Engineer: The target is a chalcone isomerase domain-containing protein from Pseudomonadota: MSRLSWSQSLAALLLVASCGLAWAAPEPGDLKRCAELELRVAGLFHVGTAYLYLDQCSSASEILETVPKQFSLELARDFKGEDLIESARSTLTRNLGVDRADQLPEALRCLADAYVDADSGDRYDVVYRPGEGLGLYLNERLLQSCDDSEDAEKYFMIWFGEDPFHRRMRDRLLEQARETAAAS

The starting design is a 65-residue minibinder: MYTKKEEKEVKEIVKEKIKEWFMKEFPDYFSSMSPDEKDEFFEELFYESFDLVKLLYLQYVRKNQ

A model of the two together, with the target as the first chain:
């Protein structure tokens, strides 16, 4: 008999949806593609294709700061998740100047520990958005989200730090992003 | 759990294994190089992308077990 129960039910559903959205991982796909690079080692091994996305390509000068950003890698080879985890940990500890991975900020450990086995043809996306944190996706499926706690934005040091995963990849991706920005 | 000294020693062992692997996989490519050219190639390779090259080496090892 109470029509208030319908209105209260709709309000409760909307409130639950709003609360759920407040906990949602940062989404990929809304950012502009600013760079694309075929990744090779010494011209002898094809690893895959790397992509850099930003809200505007001029934000490349702020790549390690609190700006929306996405790094993606389409794989041309298979990799074990445990090897990807160790690579991420090693690169982050080196760039942050800590001795061990357990000394890394929580958000960075959270994301680095989430890699799984991946095959040729698979795509990883790493997304950072201020206020939302980090997200790791494999073939558009969320593997892990991590809060925007202290230094979460510095996960991108893996690719864009002083001592990155691949120096030429860093330099070429940033150069392309600057060129894309200038052509706009 | 390694000390910094042990980590450096392990990294050098891994570098030597990678060099052996590359020269075995691409003998014609490396047979055209002088010893100095080989040294420069691997120094540049490890400076540019040691972590990525290590991932490729681990993939090779796992495939051949």
């Amino acid at each position: 008999m109470s029509r208030l129960s319908w209105s209260q039910s709709l309000a409760a559903l909307l409130l639950v949806a709003s609360c759920g959205l407040a906990w949602a991982a940062p989404e990929p796909g809304d950012l502009k593609r600013c760079a694309e690079l075929e990744l090779r080692v010494a011209g002898l091994f094809h690893v895959g294709t790397a992509y850099l996305y930003l809200d505007q390509c001029s934000s490349a000068s702020e790549i390690l700061e609190t700006v929306p950003k996405q790094f993606s890698l389409e794989l041309a080879r298979d990799f074990k998740g445990e090897d990807l985890i160790e690579s991420a940990r090693s690169t982050l500890t080196r760039n942050l100047g800590v001795d061990r991975a357990d000394q890394l900020p929580e958000a960075l450990r959270c994301l680095a520990d989430a890699y799984v086995d991946a095959d040729s043809g698979d795509r990883y996306d790493v997304v950072y958005r201020p206020g939302e944190g980090l997200g790791l996706y494999l073939n558009e499926r969320l593997l892990q989200s991590c809060d925007d706690s202290e230094d979460a934005e510095k996960y991108f040091m893996i690719w864009f730090g002083e001592d990155p995963f691949h120096r030429r990849m860093r330099d070429r991706l940033l150069e392309q992003a600057r060129e894309t920005a200038a052509a706009s | 759990m390694y000390t910094k000294k042990e980590e450096k020693e392990v990294k050098e062992i891994v570098k030597e294994k990678i060099k052996e692997w590359f020269m075995k996989e691409f003998p014609d490519y490396f047979s055209s190089m002088s010893p100095d050219e080989k040294d420069e190639f691997f120094e540049e390779l490890f400076y540019e992308s040691f972590d990525l090259v290590k991932l490729l080496y681990l993939q090779y090892v796992r495939k051949n077990q």

What does the site look like?

Analyst: The target offers a hydrophobic patch, including Val41, Phe45, Phe79 and Phe165, bordered by charged residues such as Arg77, Asp83, Asp99 and Arg168. Every structure and outcome here is a model's prediction, untested by experiment.

Engineer: With the starting design as the template, what about alanine in place of Leu55 and isoleucine in place of Leu58?

Analyst: Binder Leu55 nestles among the target's Phe79, Asp83, Leu84, Ser87 and Phe165, while Leu58 meets Asp83. Predicted binding is weaker. Ala55 only grazes Phe79, and Ile58 Asp83, so lost packing is the likely cost.

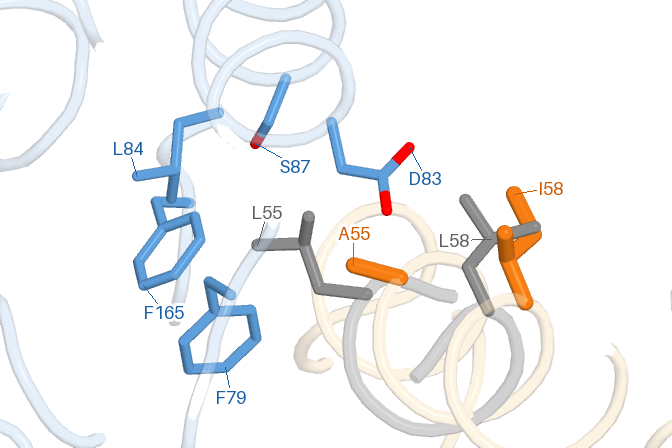
Ala55 and Ile58 near Phe79, Asp83 and Phe165, with old side chains gray, new ones orange and target residues blue. Each close-up shows one of several predicted models, with close polar atoms joined by dashes; the text follows the consensus of the predictions, so the two can differ.

Engineer: Tyrosine in place of both Phe22 and Leu52?

Analyst: Phe22 touches the target's Leu44 and Phe45; Leu52 touches its Leu39, Val41, Val47, Phe165 and His166. This ranks far lower. Both tyrosines keep those partners, and Tyr22 adds a hydrogen bond to Val41's backbone. The contacts explain little, though Tyr52 may be too bulky or polar here.

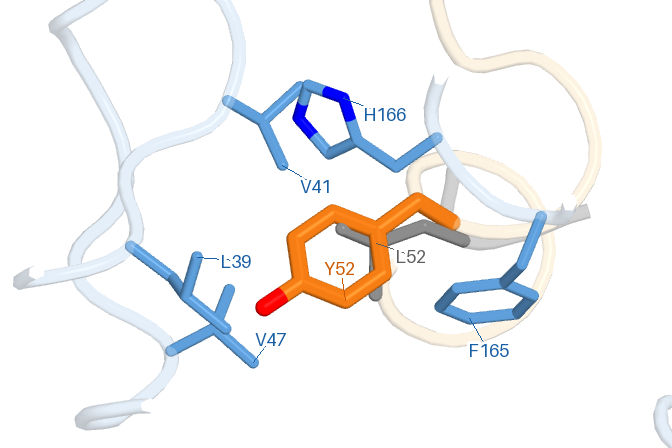
Tyr52 with target Leu39, Val41, Val47, Phe165 and His166.

Engineer: Glutamine in place of both Glu48 and Leu55?

Analyst: Glu48 hydrogen-bonds to the backbone of target Arg167 and Arg168, and Leu55 fills its pocket by Phe79. The design underperforms in silico. Gln48 preserves those bonds. Gln55 hydrogen-bonds to Ser87 but leaves Leu84 and Phe165, suggesting that a polar group suits the pocket poorly.

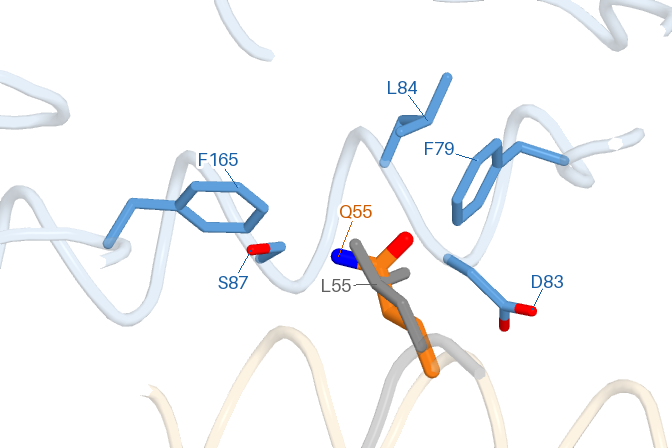
Gln55 with target Phe79, Ser87 and Phe165.

Engineer: Aspartate in place of Glu44, with glutamate in place of Leu55?

Analyst: Binder Glu44 forms a salt bridge with target Arg168; Leu55 is the pocket residue. Predicted binding is much weaker. The shorter Asp44 has no stable partner, and Glu55 reaches only Asp83 and Ser87. A negative charge beside Asp83, in a largely nonpolar pocket, is probably costly.

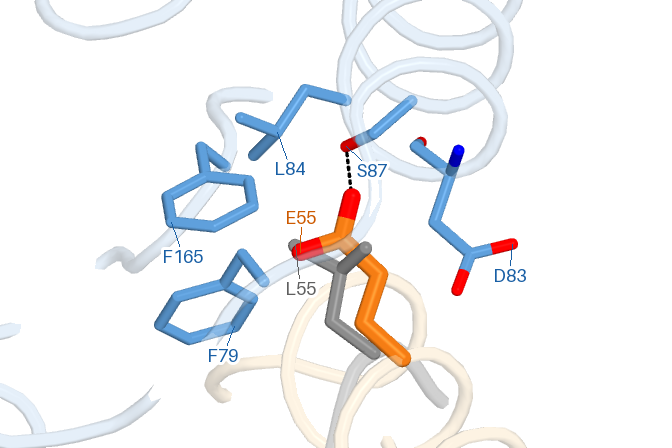
Glu55 with target Phe79, Asp83 and Ser87.

Engineer: Glutamine in place of Asp51 and tyrosine in place of Leu55?

Analyst: Near Leu55's pocket, Asp51 hydrogen-bonds to target Thr91, pairs with Arg94 and touches Phe165. This is expected to be a much weaker binder. Gln51 trades those contacts for a hydrogen bond to Ser90. Tyr55 lies against Asp83, Glu86 and Ser87, perhaps too large to settle between the target's phenylalanines.

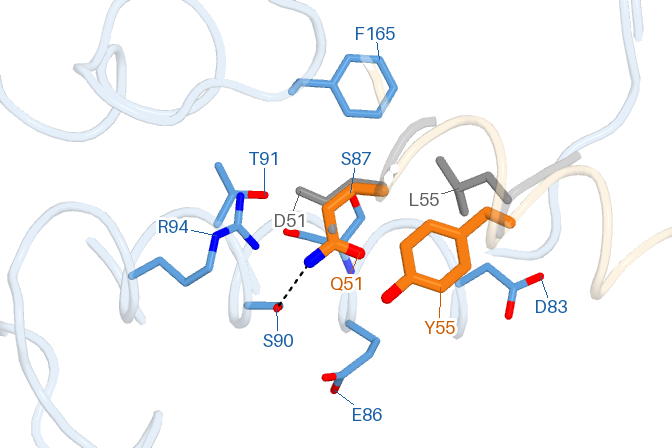
Gln51 and Tyr55 with target Asp83, Ser87, Ser90 and Arg94.

Engineer: Alanine in place of Tyr47, with glutamine in place of Leu55?

Analyst: Binder Tyr47 rests against target Arg167 and makes a backbone hydrogen bond to it; Leu55 sits in the pocket. The pair ranks far lower. Ala47 keeps only the hydrogen bond, and Gln55 again misses Leu84 and Phe165. The drop exceeds the earlier Gln55 round's, hinting that the tyrosine ring matters.

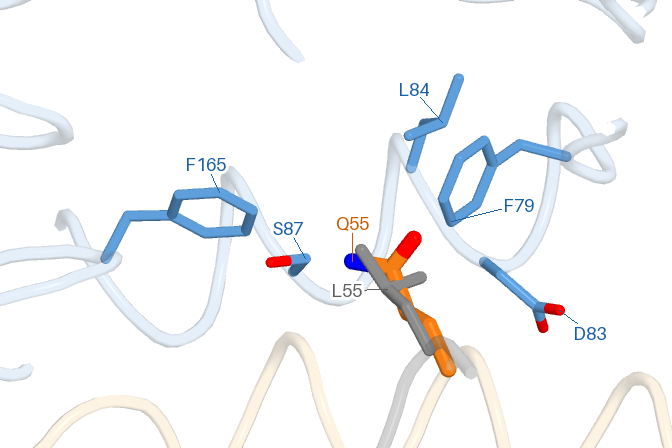
Gln55 with target Phe79, Asp83 and Leu84.

Engineer: Alanine in place of Ser49 and isoleucine in place of Leu55?

Analyst: Ser49, in a binder loop, touches target His166, and Leu55 reaches from Phe79 to Phe165. Predicted binding is about the same, so the template stays. Ala49 still meets His166, while Ile55 contacts just Phe79 and Asp83. Hydrophobic bulk of leucine's size may matter more than any particular contact.

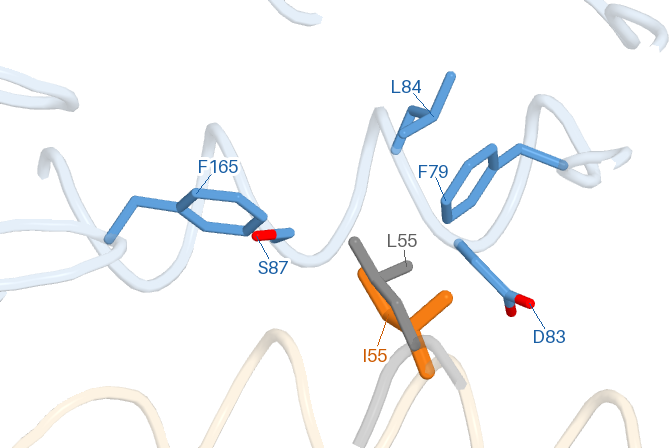
Ile55 with target Phe79, Asp83 and Phe165.

Engineer: Tyrosine in place of both Trp21 and Arg62?

Analyst: Trp21 leans on target Phe45; Arg62 touches Lys80 and forms salt bridges with Glu82 and Asp83. The design ranks about level with the template. Tyr21 keeps Phe45, and Tyr62 keeps only Lys80, so those salt bridges appear dispensable.

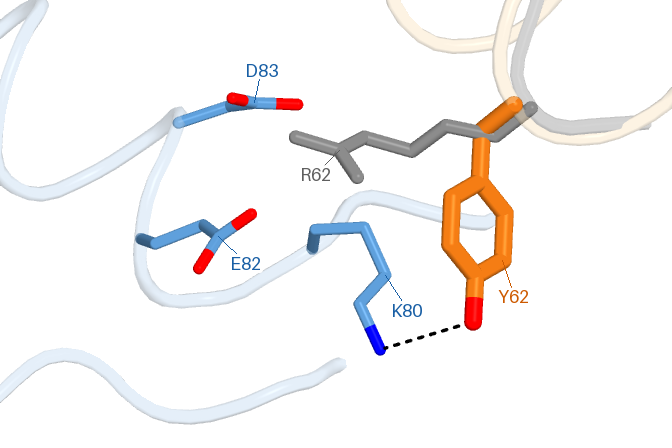
Tyr62 with target Lys80, Glu82 and Asp83.

Engineer: Methionine in place of Phe22 and tyrosine in place of Leu55?

Analyst: Phe22 covers the target's Leu44 and Phe45, and Leu55 occupies the pocket. This underperforms in silico. Met22 only brushes those partners, while Tyr55 hydrogen-bonds to Ser87's backbone but misses Phe79, Leu84 and Phe165. Either loss of hydrophobic packing could be responsible.

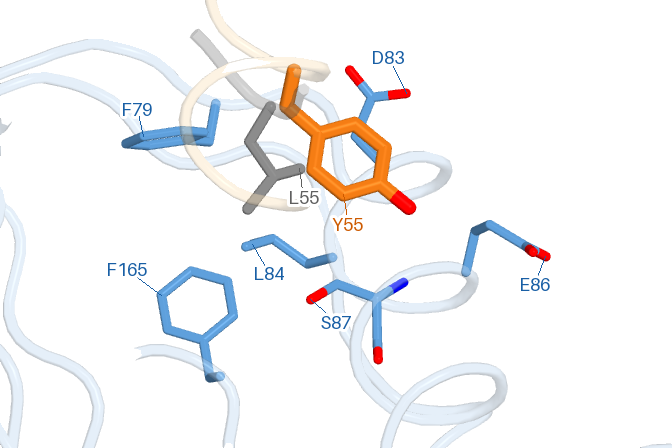
Tyr55 with target Phe79, Asp83 and Ser87.

Engineer: Lysine in place of Glu48 and glycine in place of Arg62?

Analyst: Glu48 holds the target backbone at Arg167 and Arg168; Arg62 pairs with Glu82 and Asp83. Predicted binding is far weaker. Lys48 loses the bond to Arg168, Gly62 has no lasting contact, and binder Glu44's salt bridge disappears. Lysine may be repelled by the arginines, and glycine may loosen the binder's helix.

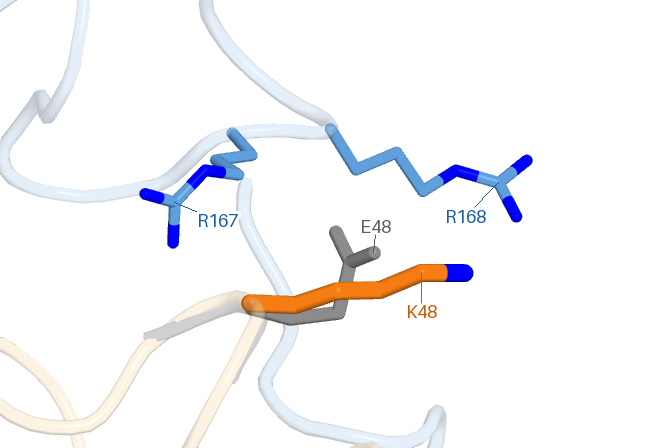
Lys48 with target Arg167 and Arg168.

Engineer: Methionine in place of Leu55 and arginine in place of Leu56?

Analyst: Next to Leu55's pocket, Leu56 touches the target's Val41, Phe45, Val47, Arg77 and Phe79. A weaker binder is expected. Met55 retains most of leucine's partners, but Arg56 keeps only Phe45 and Arg77. Its positive charge beside Arg77 makes it the likelier cause.

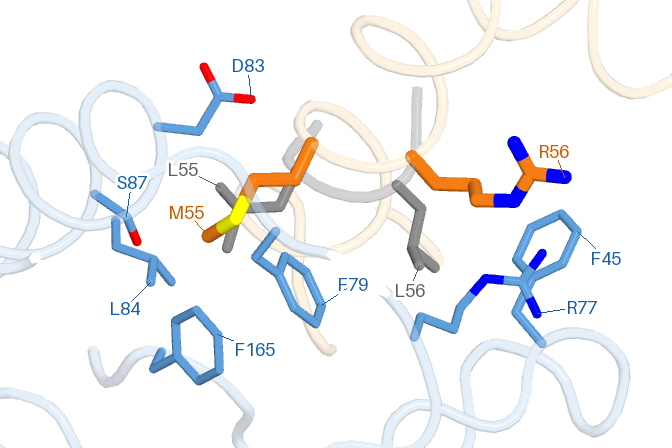
Met55 and Arg56 with target Phe45, Arg77 and Phe79.

Engineer: Leucine in place of Glu44 and serine in place of Leu55?

Analyst: Glu44 pairs with target Arg168, and Leu55 fills the pocket. The design ranks lower. Binder Leu44 finds no regular partner, although Glu48 takes over the salt bridge. Ser55 touches only Phe79, probably leaving the pocket underfilled.

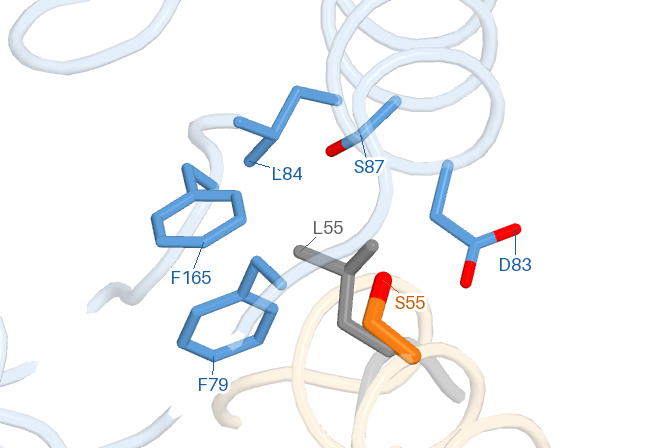
Ser55 with target Phe79, Leu84 and Phe165.

Engineer: Arginine in place of Lys4 and proline in place of Asp51?

Analyst: Lys4 forms a salt bridge with target Asp99; Asp51 engages Thr91, Arg94 and Phe165. This outperforms in silico and becomes the template. Arg4 lies against Asp99 with a backbone-to-backbone hydrogen bond, and binder Thr3 and Glu7 reach Asp99 and Ser90, respectively. Pro51 keeps only Phe165, so aspartate's polar bonds seem unnecessary. Proline may steady the start of its helix, but the credit cannot be divided.

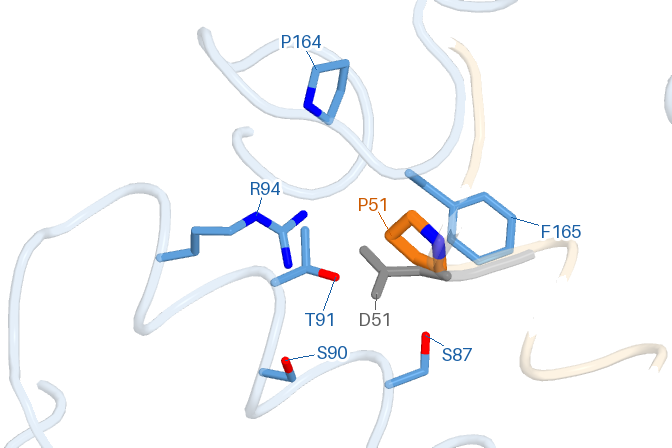
Pro51 with target Thr91, Arg94 and Phe165.

Engineer: Serine in place of Arg4 and proline in place of Trp21?

Analyst: Arg4 holds target Asp99, and Trp21 touches Phe45. Predicted binding is much weaker than the new template's. Ser4 keeps Asp99, though the Thr3 contact and Glu7 hydrogen bond go. Pro21 loses Phe45 and, lacking a backbone NH, may disrupt the binder's first helix.

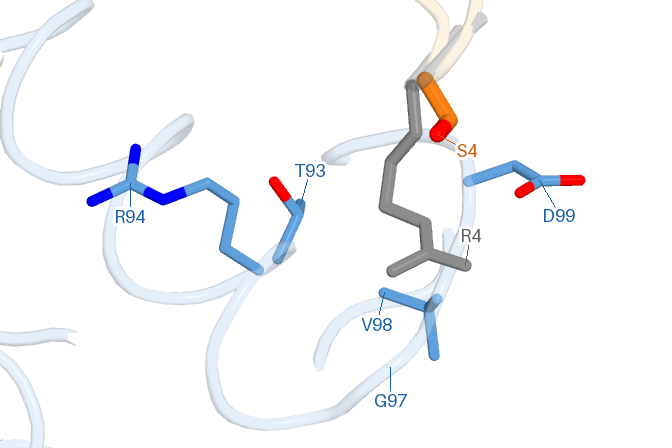
Ser4 with target Gly97, Val98 and Asp99.

Engineer: Valine in place of Tyr2 and glutamate in place of Gln59?

Analyst: Tyr2 skims target Asp99 and Arg100. Gln59 hydrogen-bonds to Arg77 and to Asp78's backbone. This is expected to be a stronger binder, and it becomes the template. Val2 remains marginal. Glu59 keeps the backbone bond, touches Phe79 and forms a salt bridge with Arg77, while binder Lys63 pairs with Asp78. Those charge pairs plausibly outweigh Glu59's repulsion from Asp78.

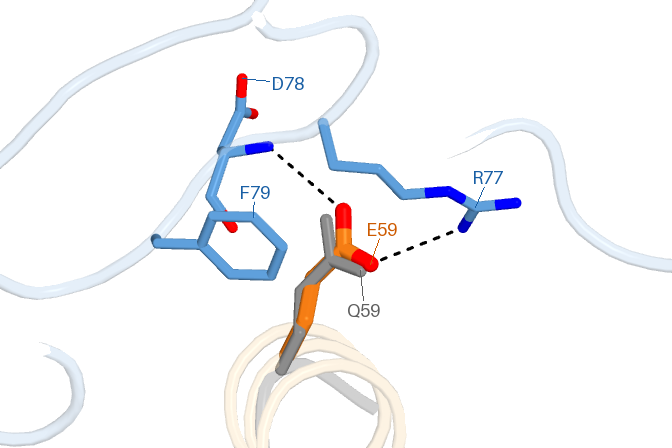
Glu59 with target Arg77, Asp78 and Phe79.

Engineer: Glutamate in place of Met1 and tyrosine in place of Arg62?

Analyst: Met1 touches target Arg100, Ala101 and Asp102; Arg62 meets Lys80, Glu82 and Asp83. Predicted binding is essentially unchanged, and the template stays. Glu1 loses Ala101 and sits near the like-charged Asp102, while Tyr62 again keeps only Lys80. Both positions seem tolerant.

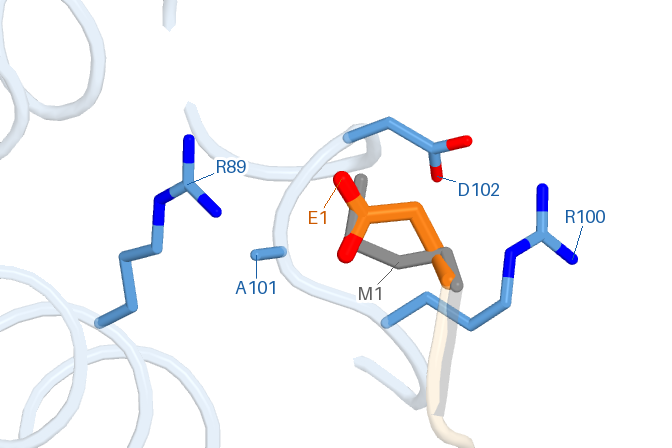
Glu1 with target Arg100, Ala101 and Asp102.

Engineer: Which design comes out best overall?

Analyst: The one carrying Val2, Arg4, Pro51 and Glu59, which ranks higher than the start and has a confidently predicted interface: MVTRKEEKEVKEIVKEKIKEWFMKEFPDYFSSMSPDEKDEFFEELFYESFPLVKLLYLEYVRKNQ

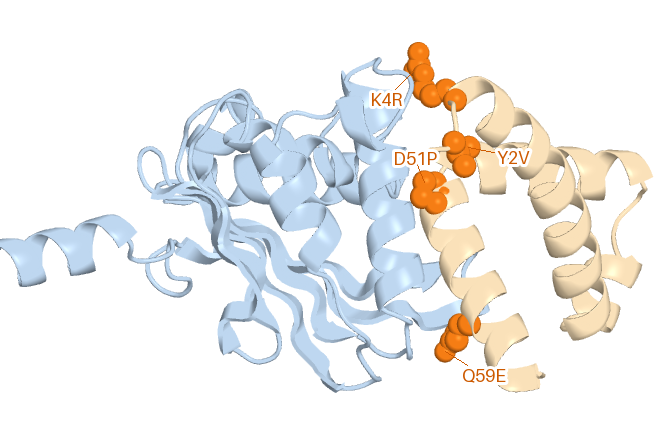
The final complex, with the target pale blue, the binder pale orange and side chains differing from the start as orange spheres.

Engineer: What does this target want from a binder?

Analyst: Changes came in pairs, so single-position lessons are inferences. The predictions favor leucine-sized hydrophobic side chains at binder positions 52, 55 and 56, against the target's Val41, Phe79 and Phe165. They favor aromatics at 21 and 22 over target Phe45, and Tyr47 against Arg167. Around that core, they favor Arg4 by target Asp99 together with Pro51 by Phe165, and glutamate at 59 facing Arg77. Positions 1 and 62 have some latitude. They disfavor small, polar or oversized residues at 55, tyrosines at 22 and 52 together, positive charges at 48 or 56 beside the target's arginines, and proline or glycine within the binder's helices.